# Minibinder designs against a nuclear transport factor 2 family protein

The target was a nuclear transport factor 2 family protein from Alphaproteobacteria.

Target sequence: MRTPELAFIEHECLRLQALYCHTADRGDVEGFVGLFAPTASITVPEHPSFTGHDAIRASIQALAASGVTFRHITTNGLIEATSADAARGSCYLVVFNSTAPADGDGWRPMSLPSTVGQYDDTFVRTPQGWRFQSRVLTRVFRRLDDPILAAARGAQQ

Starting binder sequence: MSREERRERRRERRRERRREAQDNFVEAMRELRAITREDILAIEDREERYDTFIYINYGLARKAFPEDGDYSEETKEFLEELEEFLEEVME

Here is the predicted structure of the unmutated complex.
Amino acid sequence: MRTPELAFIEHECLRLQALYCHTADRGDVEGFVGLFAPTASITVPEHPSFTGHDAIRASIQALAASGVTFRHITTNGLIEATSADAARGSCYLVVFNSTAPADGDGWRPMSLPSTVGQYDDTFVRTPQGWRFQSRVLTRVFRRLDDPILAAARGAQQ
Amino acid sequence: MSREERRERRRERRRERRREAQDNFVEAMRELRAITREDILAIEDREERYDTFIYINYGLARKAFPEDGDYSEETKEFLEELEEFLEEVME
């Protein structure tokens, strides 16, 4: 049964899922880091987690400074409060990126998504409000012609 | 100030911003490498270690700095460091 308190928790955590995408894509480094509890982690496939604010900041600073244009698109967000101070959630994820400069009309070439998968999240209530405690990316579809791997293979030789 | 001088100053400022952006990205990537290096090298499976390095350190750098660019000396030095790290990862 949904109560006003549960609805508020759901709203706050869905808002965090959306803010993740906005702050990442805008290069809002401190806004992004502030979405996470001090002990929080982000886990991507094939990597140990980025744990704590310092690691999370380093990852987003590199992304923001890269000059690569990103659009993280999340949808189908679901949140389940597990207590008054904890929740878990999930959403689907599609990421587009481009290294191409915008043309005279402000457009960049459309490309295949670099990532299609989902996030599985946990959240914690802190004195400053709700925060991510963990975010785990799972890729559901793999791009067989990944440009990052192709670029690395060329440079390796 | 003439129109031509204004145009040249605008070109200069654009070039300076690009160089500053390059230097900022290099600094950010060096910090990311410092935080992730030990964890990456501790991965026992070579294929997983390589894929992790590519995802975190190499791929973003090569999207930002394709091989044929006109880069600052600091950026060139960073790219050499990155190739050295790749060699270490492949061991």
């Amino acid at each position: 049964m949904r109560t006003p308190e549960l609805a508020f928790i759901e709203h706050e955590c869905l808002r965090l899922q959306a803010l993740y995408c906005h702050t990442a894509d805008r290069g809002d480094v401190e806004g992004f880091v502030g979405l996470f509890a001090p002990t929080a982690s982000i886990t991507v496939p094939e990597h140990p987690s980025f744990t704590g604010h310092d690691a999370i900041r380093a990852s987003i600073q590199a992304l923001a400074a890269s000059g690569v244009t990103f659009r993280h698109i999340t949808t189908n967000g679901l949140i389940e409060a597990t207590s008054a101070d904890a929740a878990r959630g999930s959403c689907y994820l599609v990421v587009f990126n481009s290294t191409a400069p915008a043309d005279g009309d402000g457009w960049r070439p459309m490309s295949l998504p670099s990532t299609v998968g989902q996030y599985d999240d946990t959240f914690v209530r802190t004195p400053q409000g709700w925060r991510f405690q963990s975010r785990v990316l799972t890729r559901v579809f793999r791009r067989l012609d990944d440009p990052i791997l192709a670029a690395a293979r060329g440079a390796q030789q | 100030m003439s129109r031509e001088e204004r145009r040249e100053r605008r070109r200069e400022r654009r070039r300076e911003r690009r160089r500053e952006a390059q230097d900022n990205f290099v600094e950010a990537m060096r910090e990311l490498r410092a935080i992730t290096r030990e964890d990456i090298l501790a991965i026992e499976d070579r294929e997983e270690r390589y894929d992790t390095f590519i995802y975190i350190n190499y791929g973003l750098a090569r999207k930002a700095f394709p091989e044929d660019g006109d880069y600052s000396e600091e950026t060139k030095e960073f790219l050499e460091e990155l190739e050295e790290f790749l060699e270490e990862v492949m061991e």

All structures and binding outcomes here are computed predictions, with no affinity measurements behind them.

## In and around binder helix 2

Design 1 changed aspartate 51 to serine, tyrosine 58 to phenylalanine and alanine 64 to serine in the starting binder, the initial reference. Tyr58 had rested on target Ala152 and Ala64 on target Ser66, while Asp51 had no stable partner. This binder was predicted to underperform the reference by far. It could not be placed reliably on the target, and no single substitution could be blamed.

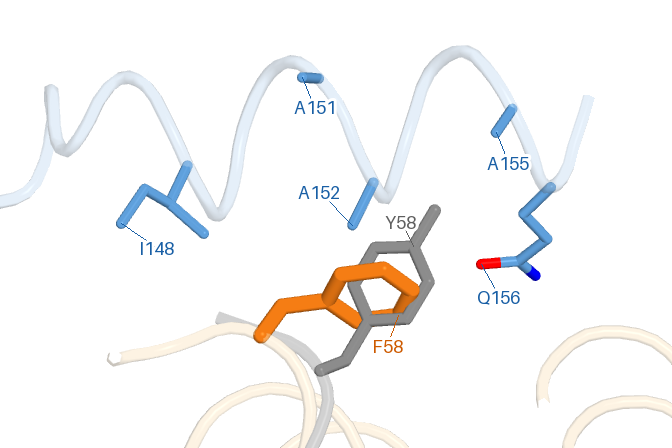
Tyrosine 58 to phenylalanine near target Ala152 and Ala155, with the old side chain gray, the new one orange and target residues blue. Each close-up shows one of several predicted models, with close polar atoms joined by dashes; only those that persist from model to model count as bonds in the text.

Design 2 changed glutamate 48 to arginine, where the binder had grazed target Glu46. Given this substitution, the variant was expected to far surpass the reference in binding, and it became the new reference. Arg48 only brushed target His47, so direct contacts explained little. Relief of charge repulsion with target Glu46 was a plausible reason.

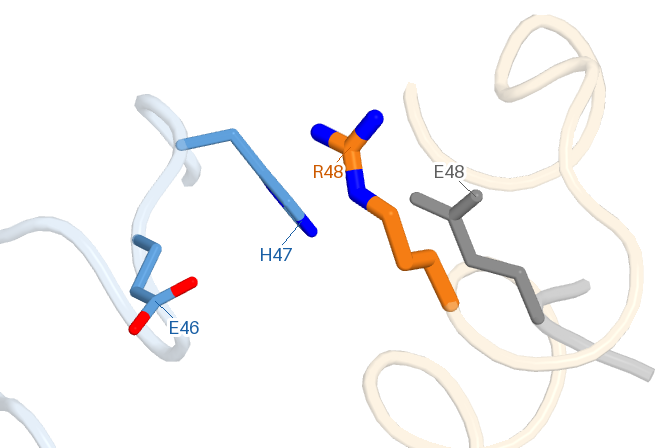
Glutamate 48 to arginine beside target Glu46 and His47.

Design 3 combined tyrosine 50 to leucine, asparagine 57 to leucine and phenylalanine 65 to leucine. Only Tyr50 had made a steady contact, a hydrogen bond to the backbone of target Arg153. The variant was predicted to bind far less tightly than the reference. No dependable binding mode emerged. Binder Asn57 or the loop residue Phe65 may have supported the fold, but neither was tested alone.

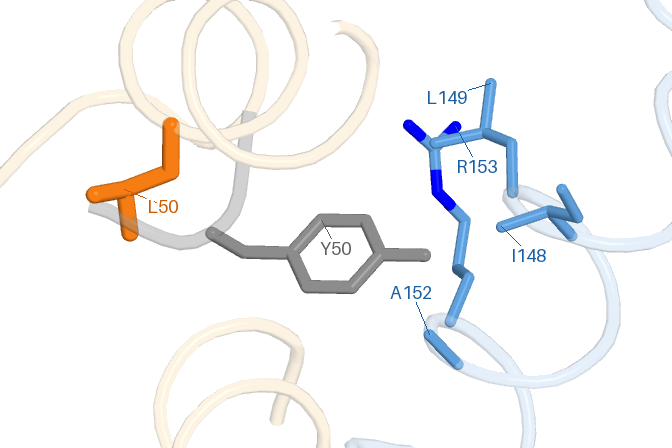
Tyrosine 50 to leucine, overlaid on the earlier pose, near target Leu149 and Arg153.

## The hydrophobic face of binder helix 1

Design 4 changed leucine 32 to threonine. Leu32 had nestled against target Phe50, Ala58 and Ser59. Set against the reference, predicted affinity came out far behind, and the binder's placement was uncertain. Threonine is shorter, more polar and less suited to a helix, so it probably could not fill this largely nonpolar site.

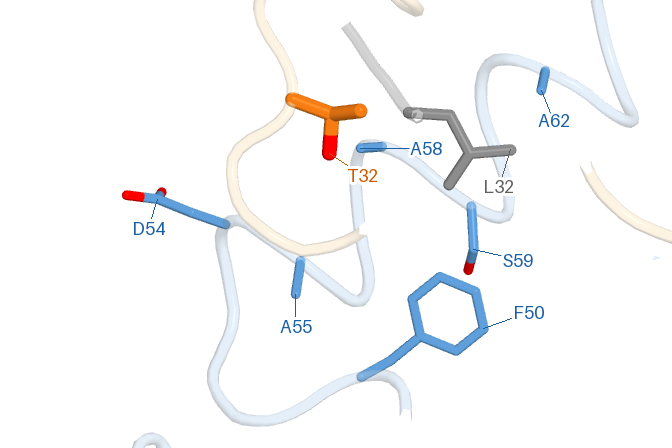
Leucine 32 to threonine, overlaid on the earlier pose, near target Phe50, Ala58 and Ser59.

Design 5 paired phenylalanine 25 to methionine with arginine 46 to lysine. Phe25 had covered target Ala62, Ala65 and Ser66, whereas Arg46, in helix 2, had no lasting contact. This binder was predicted to underperform the reference greatly and had no well-defined position on the target. A flat ring may cover these small residues better than a flexible chain, although the two effects were not separated.

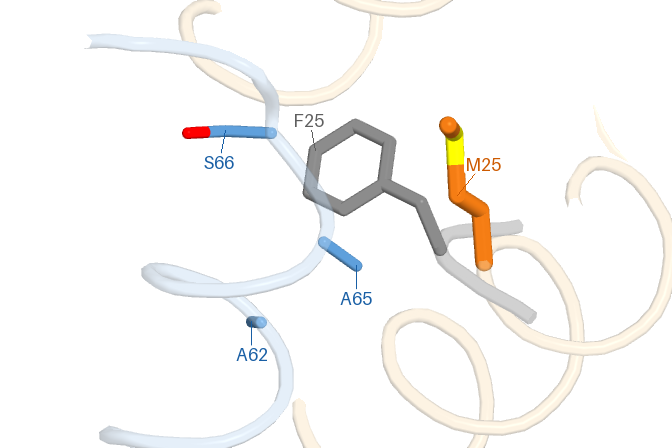
Phenylalanine 25 to methionine against target Ala62, Ala65 and Ser66.

## Around the target's C-terminal helix and His47 loop

Design 6 changed isoleucine 54 to histidine and glycine 59 to phenylalanine in helix 2. Both had lightly touched target Ile148, and Ile54 also target Ala152. The variant was expected to fall far short of the reference in binding. His54 met target Ala152 and hydrogen-bonded to its backbone, and Phe59 leaned on target Ile148, but binder Ile56 lost target Phe50. Added bulk may have levered the helix away from that ring.

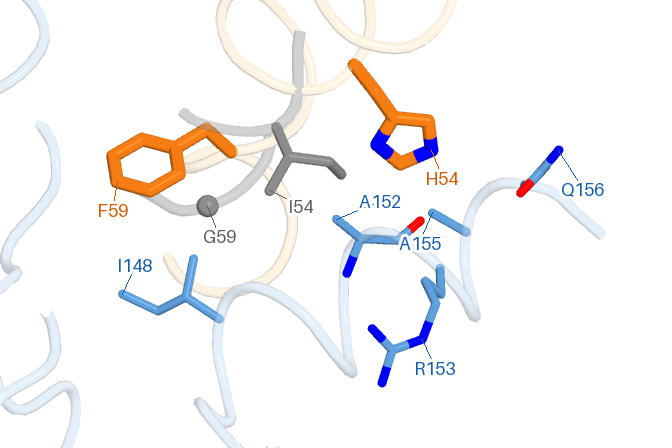
Isoleucine 54 to histidine and glycine 59 to phenylalanine near target Ile148 and Ala152.

Design 7 carried isoleucine 35 to phenylalanine and threonine 52 to glutamine. Ile35 had lain against target Ala55 and Ala58, and Thr52 had hydrogen-bonded to target His47. The variant was predicted to bind less tightly than the reference. Phe35 additionally reached target Asp54, but Gln52 only skimmed target His47 and Pro48, and binder Met90 lost target Gln156. Glutamine was perhaps too long for the hydrogen bond, though Phe35 could also have contributed.

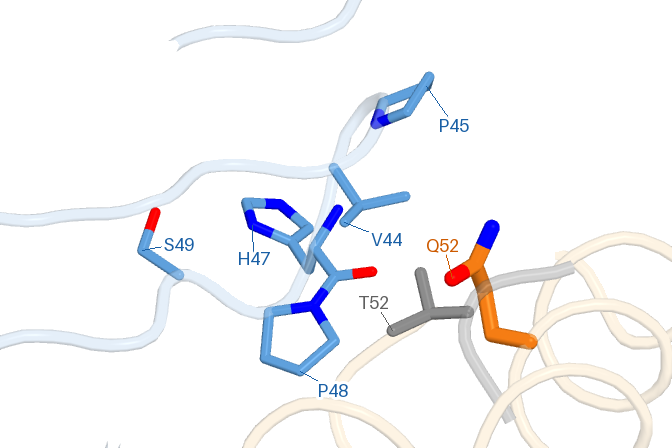
Threonine 52 to glutamine beside target His47 and Pro48.

Design 8 changed arginine 46 to histidine and tyrosine 58 to leucine. Neither residue had touched the target consistently in the reference. Computed affinity came out behind. His46 remained unengaged, Leu58 met target Ala152, and binder Arg62 gained target Ala151 while binder Met90 lost target Gln156. These mixed changes did not clearly explain the decline.

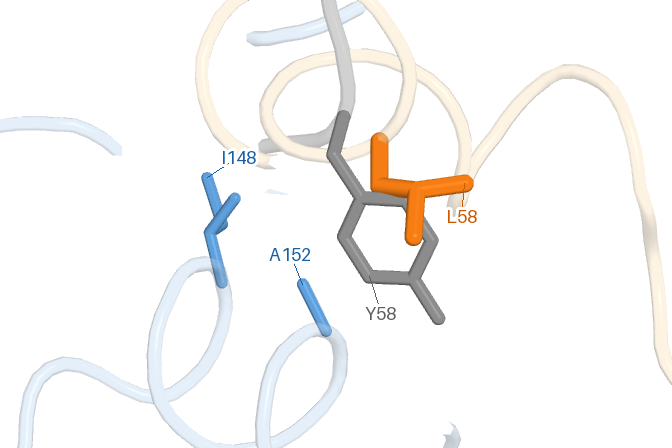
Tyrosine 58 to leucine near target Ile148 and Ala152.

Design 9 changed isoleucine 43 to serine, at a binder loop position with no regular target partner. This binder was predicted to underperform the reference. Ser43 found no partner either, and binder Met90 lost target Gln156. The effect was presumably indirect, with isoleucine perhaps steadying the loop between helices 1 and 2.

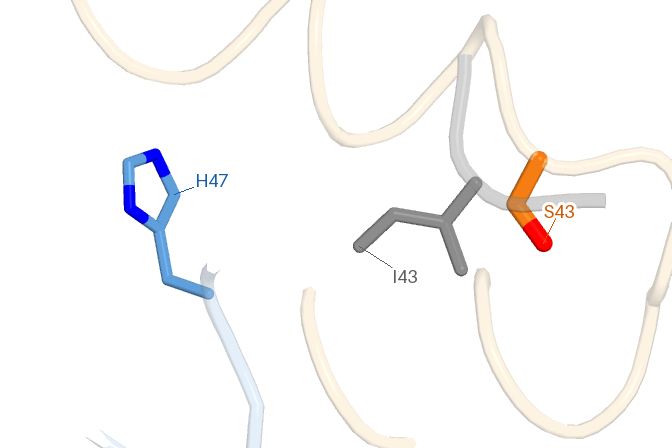
Isoleucine 43 to serine, shown with target His47.

## Binder helices 1 and 2 across the site

Design 10 combined threonine 36 to methionine, tyrosine 50 to leucine and lysine 63 to leucine. The old residues had contacted the target at Phe50, the Arg153 backbone and Thr99, respectively. The variant was expected to fall short of the reference in binding. Met36 added target Pro48 and Leu63 added target Ile148, while Leu50 made no steady contact. Target His47 switched its hydrogen bond from binder Thr52 to Asp51. The larger Met36 may have disturbed the fit along this target loop, but its effect was not isolated.

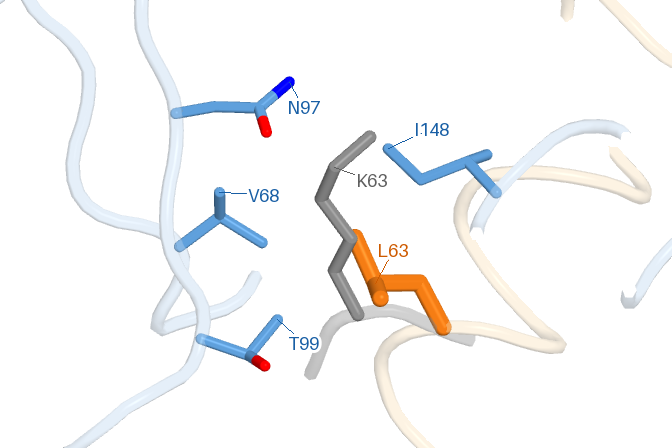
Lysine 63 to leucine near target Thr99 and Ile148.

Design 11 changed arginine 48 to glutamate, asparagine 57 to leucine and leucine 60 to proline. Leu60 had sat among target Ala62, Leu63 and Ser66, Arg48 had grazed target His47, and Asn57 had no steady partner. The variant was predicted to bind much less tightly than the reference, and no reliable complex emerged. Proline probably distorted helix 2, and Glu48 undid a favorable substitution.

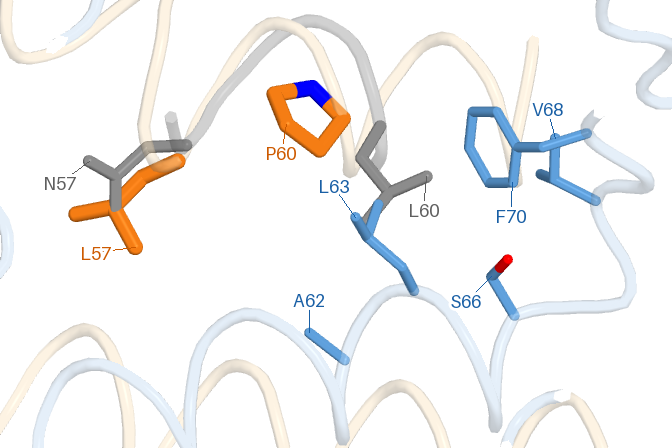
Leucine 60 to proline and asparagine 57 to leucine, with target Ala62, Leu63 and Ser66.

Design 12 paired asparagine 24 to arginine with tyrosine 50 to glutamine. Asn24 had brushed target Ala65, and Tyr50 had hydrogen-bonded to the target's Arg153 backbone. Predicted affinity came out ahead of the reference, and both substitutions were carried forward. The new residues touched those same partners only lightly. Binder Asp51, however, formed a salt bridge with target Arg139 and replaced Thr52 in bonding to target His47. The charge pair may have helped, though neither substitution could be credited alone.

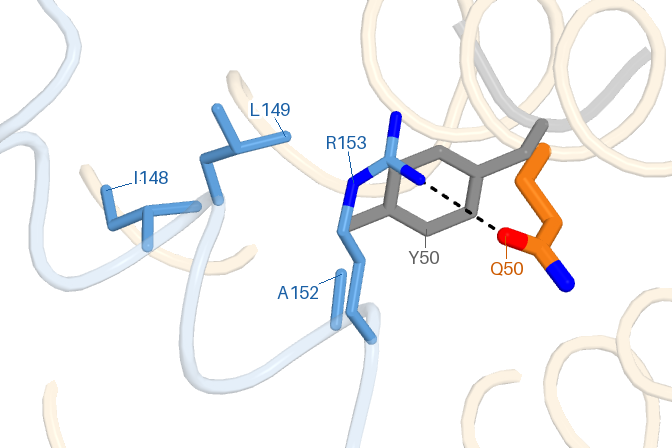
Tyrosine 50 to glutamine near target Leu149 and Arg153.

Design 13 changed aspartate 39 to alanine and leucine 60 to methionine. Asp39 had touched target Pro48, and Leu60 had fitted among target Ala62, Leu63, Ser66 and Phe70. This binder was predicted to underperform the reference by a wide margin. Ala39 kept its partner, but Met60 lost target Phe70. Among other shifts, binder Ile35 left target Phe50 and binder Ala64 left target Ser66. The pocket may prefer leucine's branched shape, although losing the aspartate's charge could also have mattered.

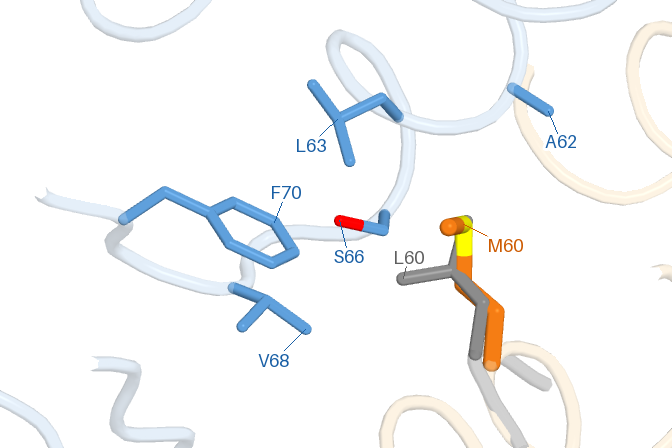
Leucine 60 to methionine among target Leu63, Ser66 and Phe70.

Design 14 carried threonine 36 to tyrosine and tyrosine 55 to glutamine. Thr36 had rested on target Phe50, and Tyr55 on target Val44 and His47. Given these substitutions, the variant was expected to fall far short of the reference in binding. Its placement was unresolved. Crowding at position 36 and loss of aromatic packing at 55 were both plausible causes.

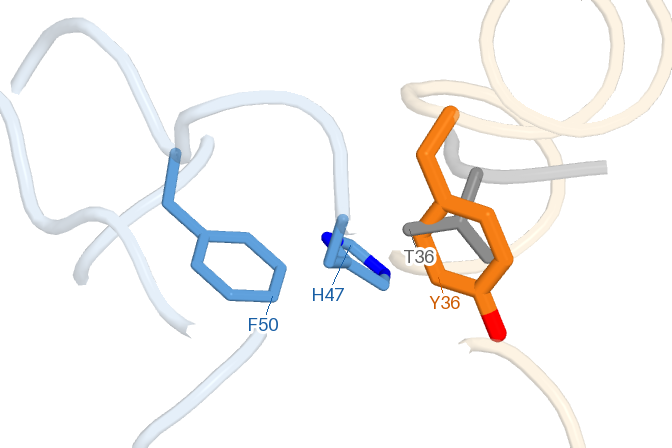
Threonine 36 to tyrosine beside target His47 and Phe50.

Design 15 changed isoleucine 56 to serine and leucine 86 to serine. Ile56 had pressed against target Phe50, while Leu86, in helix 3, had just reached target Ala152. The variant was predicted to bind far less tightly than the reference, with no trustworthy bound arrangement. Small polar side chains probably removed hydrophobic packing from the interface, the binder's core or both.

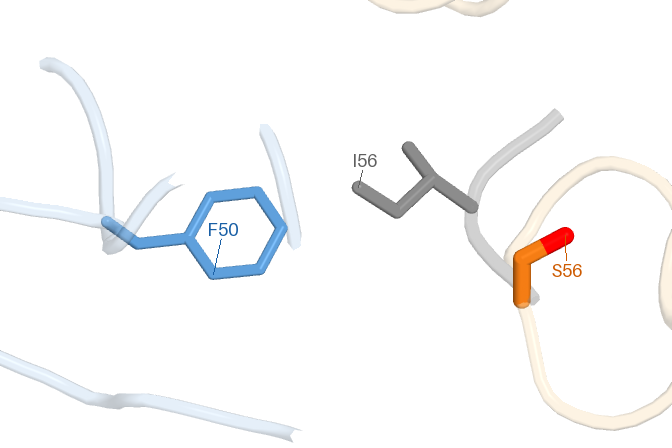
Isoleucine 56 to serine beside target Phe50.

Design 16 combined phenylalanine 25 to threonine with leucine 32 to alanine. Phe25 had covered target Ala62, Ala65 and Ser66, and Leu32 had met target Phe50 and Ser59. Modelled affinity came out far behind the reference, and the binder could not be positioned with confidence. Shrinking both residues likely stripped helix 1 of much of its nonpolar contact surface, consistent with design 4.

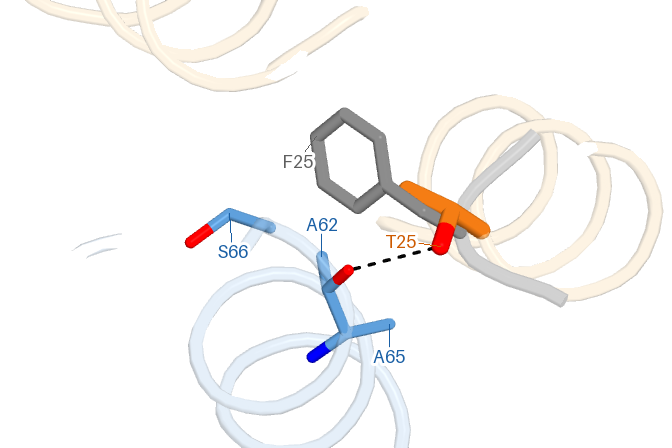
Phenylalanine 25 to threonine against target Ala62, Ala65 and Ser66.

## Binder helix 2 and the target loops

Design 17 changed glutamine 50 to leucine, threonine 52 to serine and lysine 63 to leucine. Gln50 had skimmed target Arg153, Thr52 had rested on target His47, and Lys63 on target Asn97 and Thr99. This binder was predicted to outbind the reference and replaced it. Ser52 hydrogen-bonded to target His47 and the Glu46 backbone, Leu63 settled among target Val68, Thr99 and Ile148, and Leu50 grazed target Gln156. A compact hydroxyl at the loop and leucine in a mostly nonpolar patch may both have helped. However, both leucines also appeared in design 10, so neither guaranteed a gain.

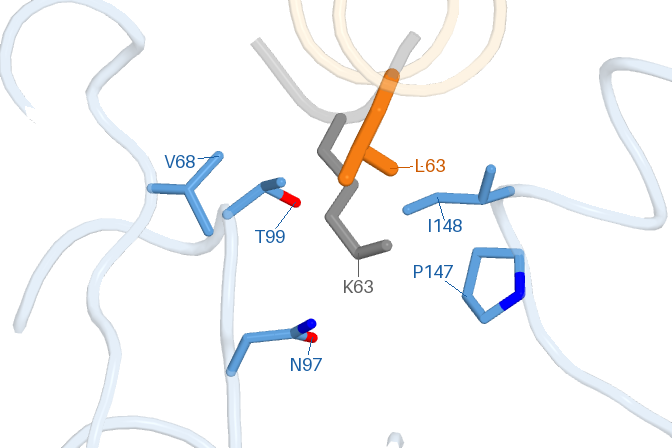
Lysine 63 to leucine among target Val68, Thr99 and Ile148.

Design 18 combined aspartate 51 to alanine, isoleucine 56 to asparagine and tyrosine 58 to isoleucine. Asp51 had brushed target His47, Ile56 had lain on target Pro48 and Phe50, and Tyr58 on target Ala152 and Ala155. The variant was expected to fall far short of the reference in binding. Ala51 met target Glu46, and Ile58 kept only target Ala152. Asn56 left its nonpolar partners and hydrogen-bonded to target His47, which lost its bond to binder Ser52. The exchanged bond probably could not offset the lost packing.

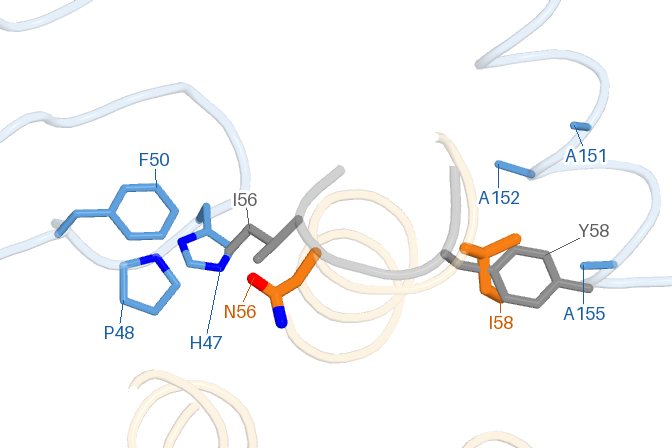
Isoleucine 56 to asparagine and tyrosine 58 to isoleucine, with target His47, Phe50 and Ala152.

## The whole interface

Design 17 ranked best overall, with predicted binding far stronger than the start and a confidently modelled interface. It differed from the starting binder by Arg24, Arg48, Leu50, Ser52 and Leu63.

Final binder sequence: MSREERRERRRERRRERRREAQDRFVEAMRELRAITREDILAIEDRERRLDSFIYINYGLARLAFPEDGDYSEETKEFLEELEEFLEEVME

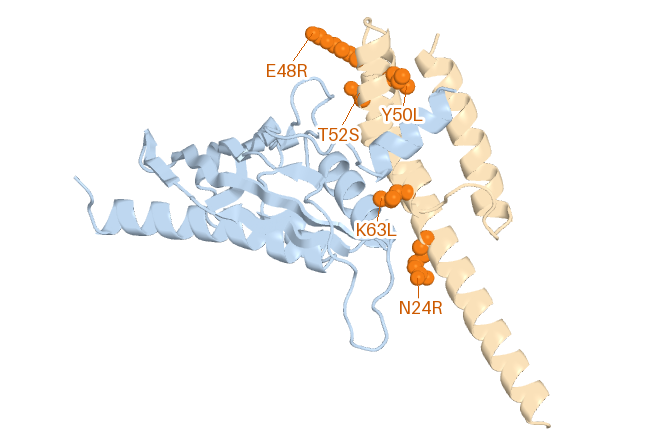
The final complex, with the target pale blue, the binder pale orange and side chains that differ from the start as orange spheres.

The predictions favored a closely fitted hydrophobic face across two binder helices. On helix 1, this meant an aromatic Phe25 over target Ala65 and Ser66, and Leu32 against target Phe50. On helix 2, it meant branched Ile56 on target Pro48 and Phe50, Leu60 by target Leu63, and tyrosines 55 and 58 over target Val44 and Ala152, respectively. Leucine at binder position 63 fitted near target Val68 and Ile148. Beside target Glu46 and His47, the predictions favored arginine over glutamate at binder position 48 and a small hydroxyl side chain at 52.

They disfavored small or polar replacements at the hydrophobic positions and at loop residue Ile43, added bulk at 36 or 59, and proline or methionine at 60. Only binder positions 32, 43 and 48 were changed alone, so the other preferences remain inferences from combined substitutions.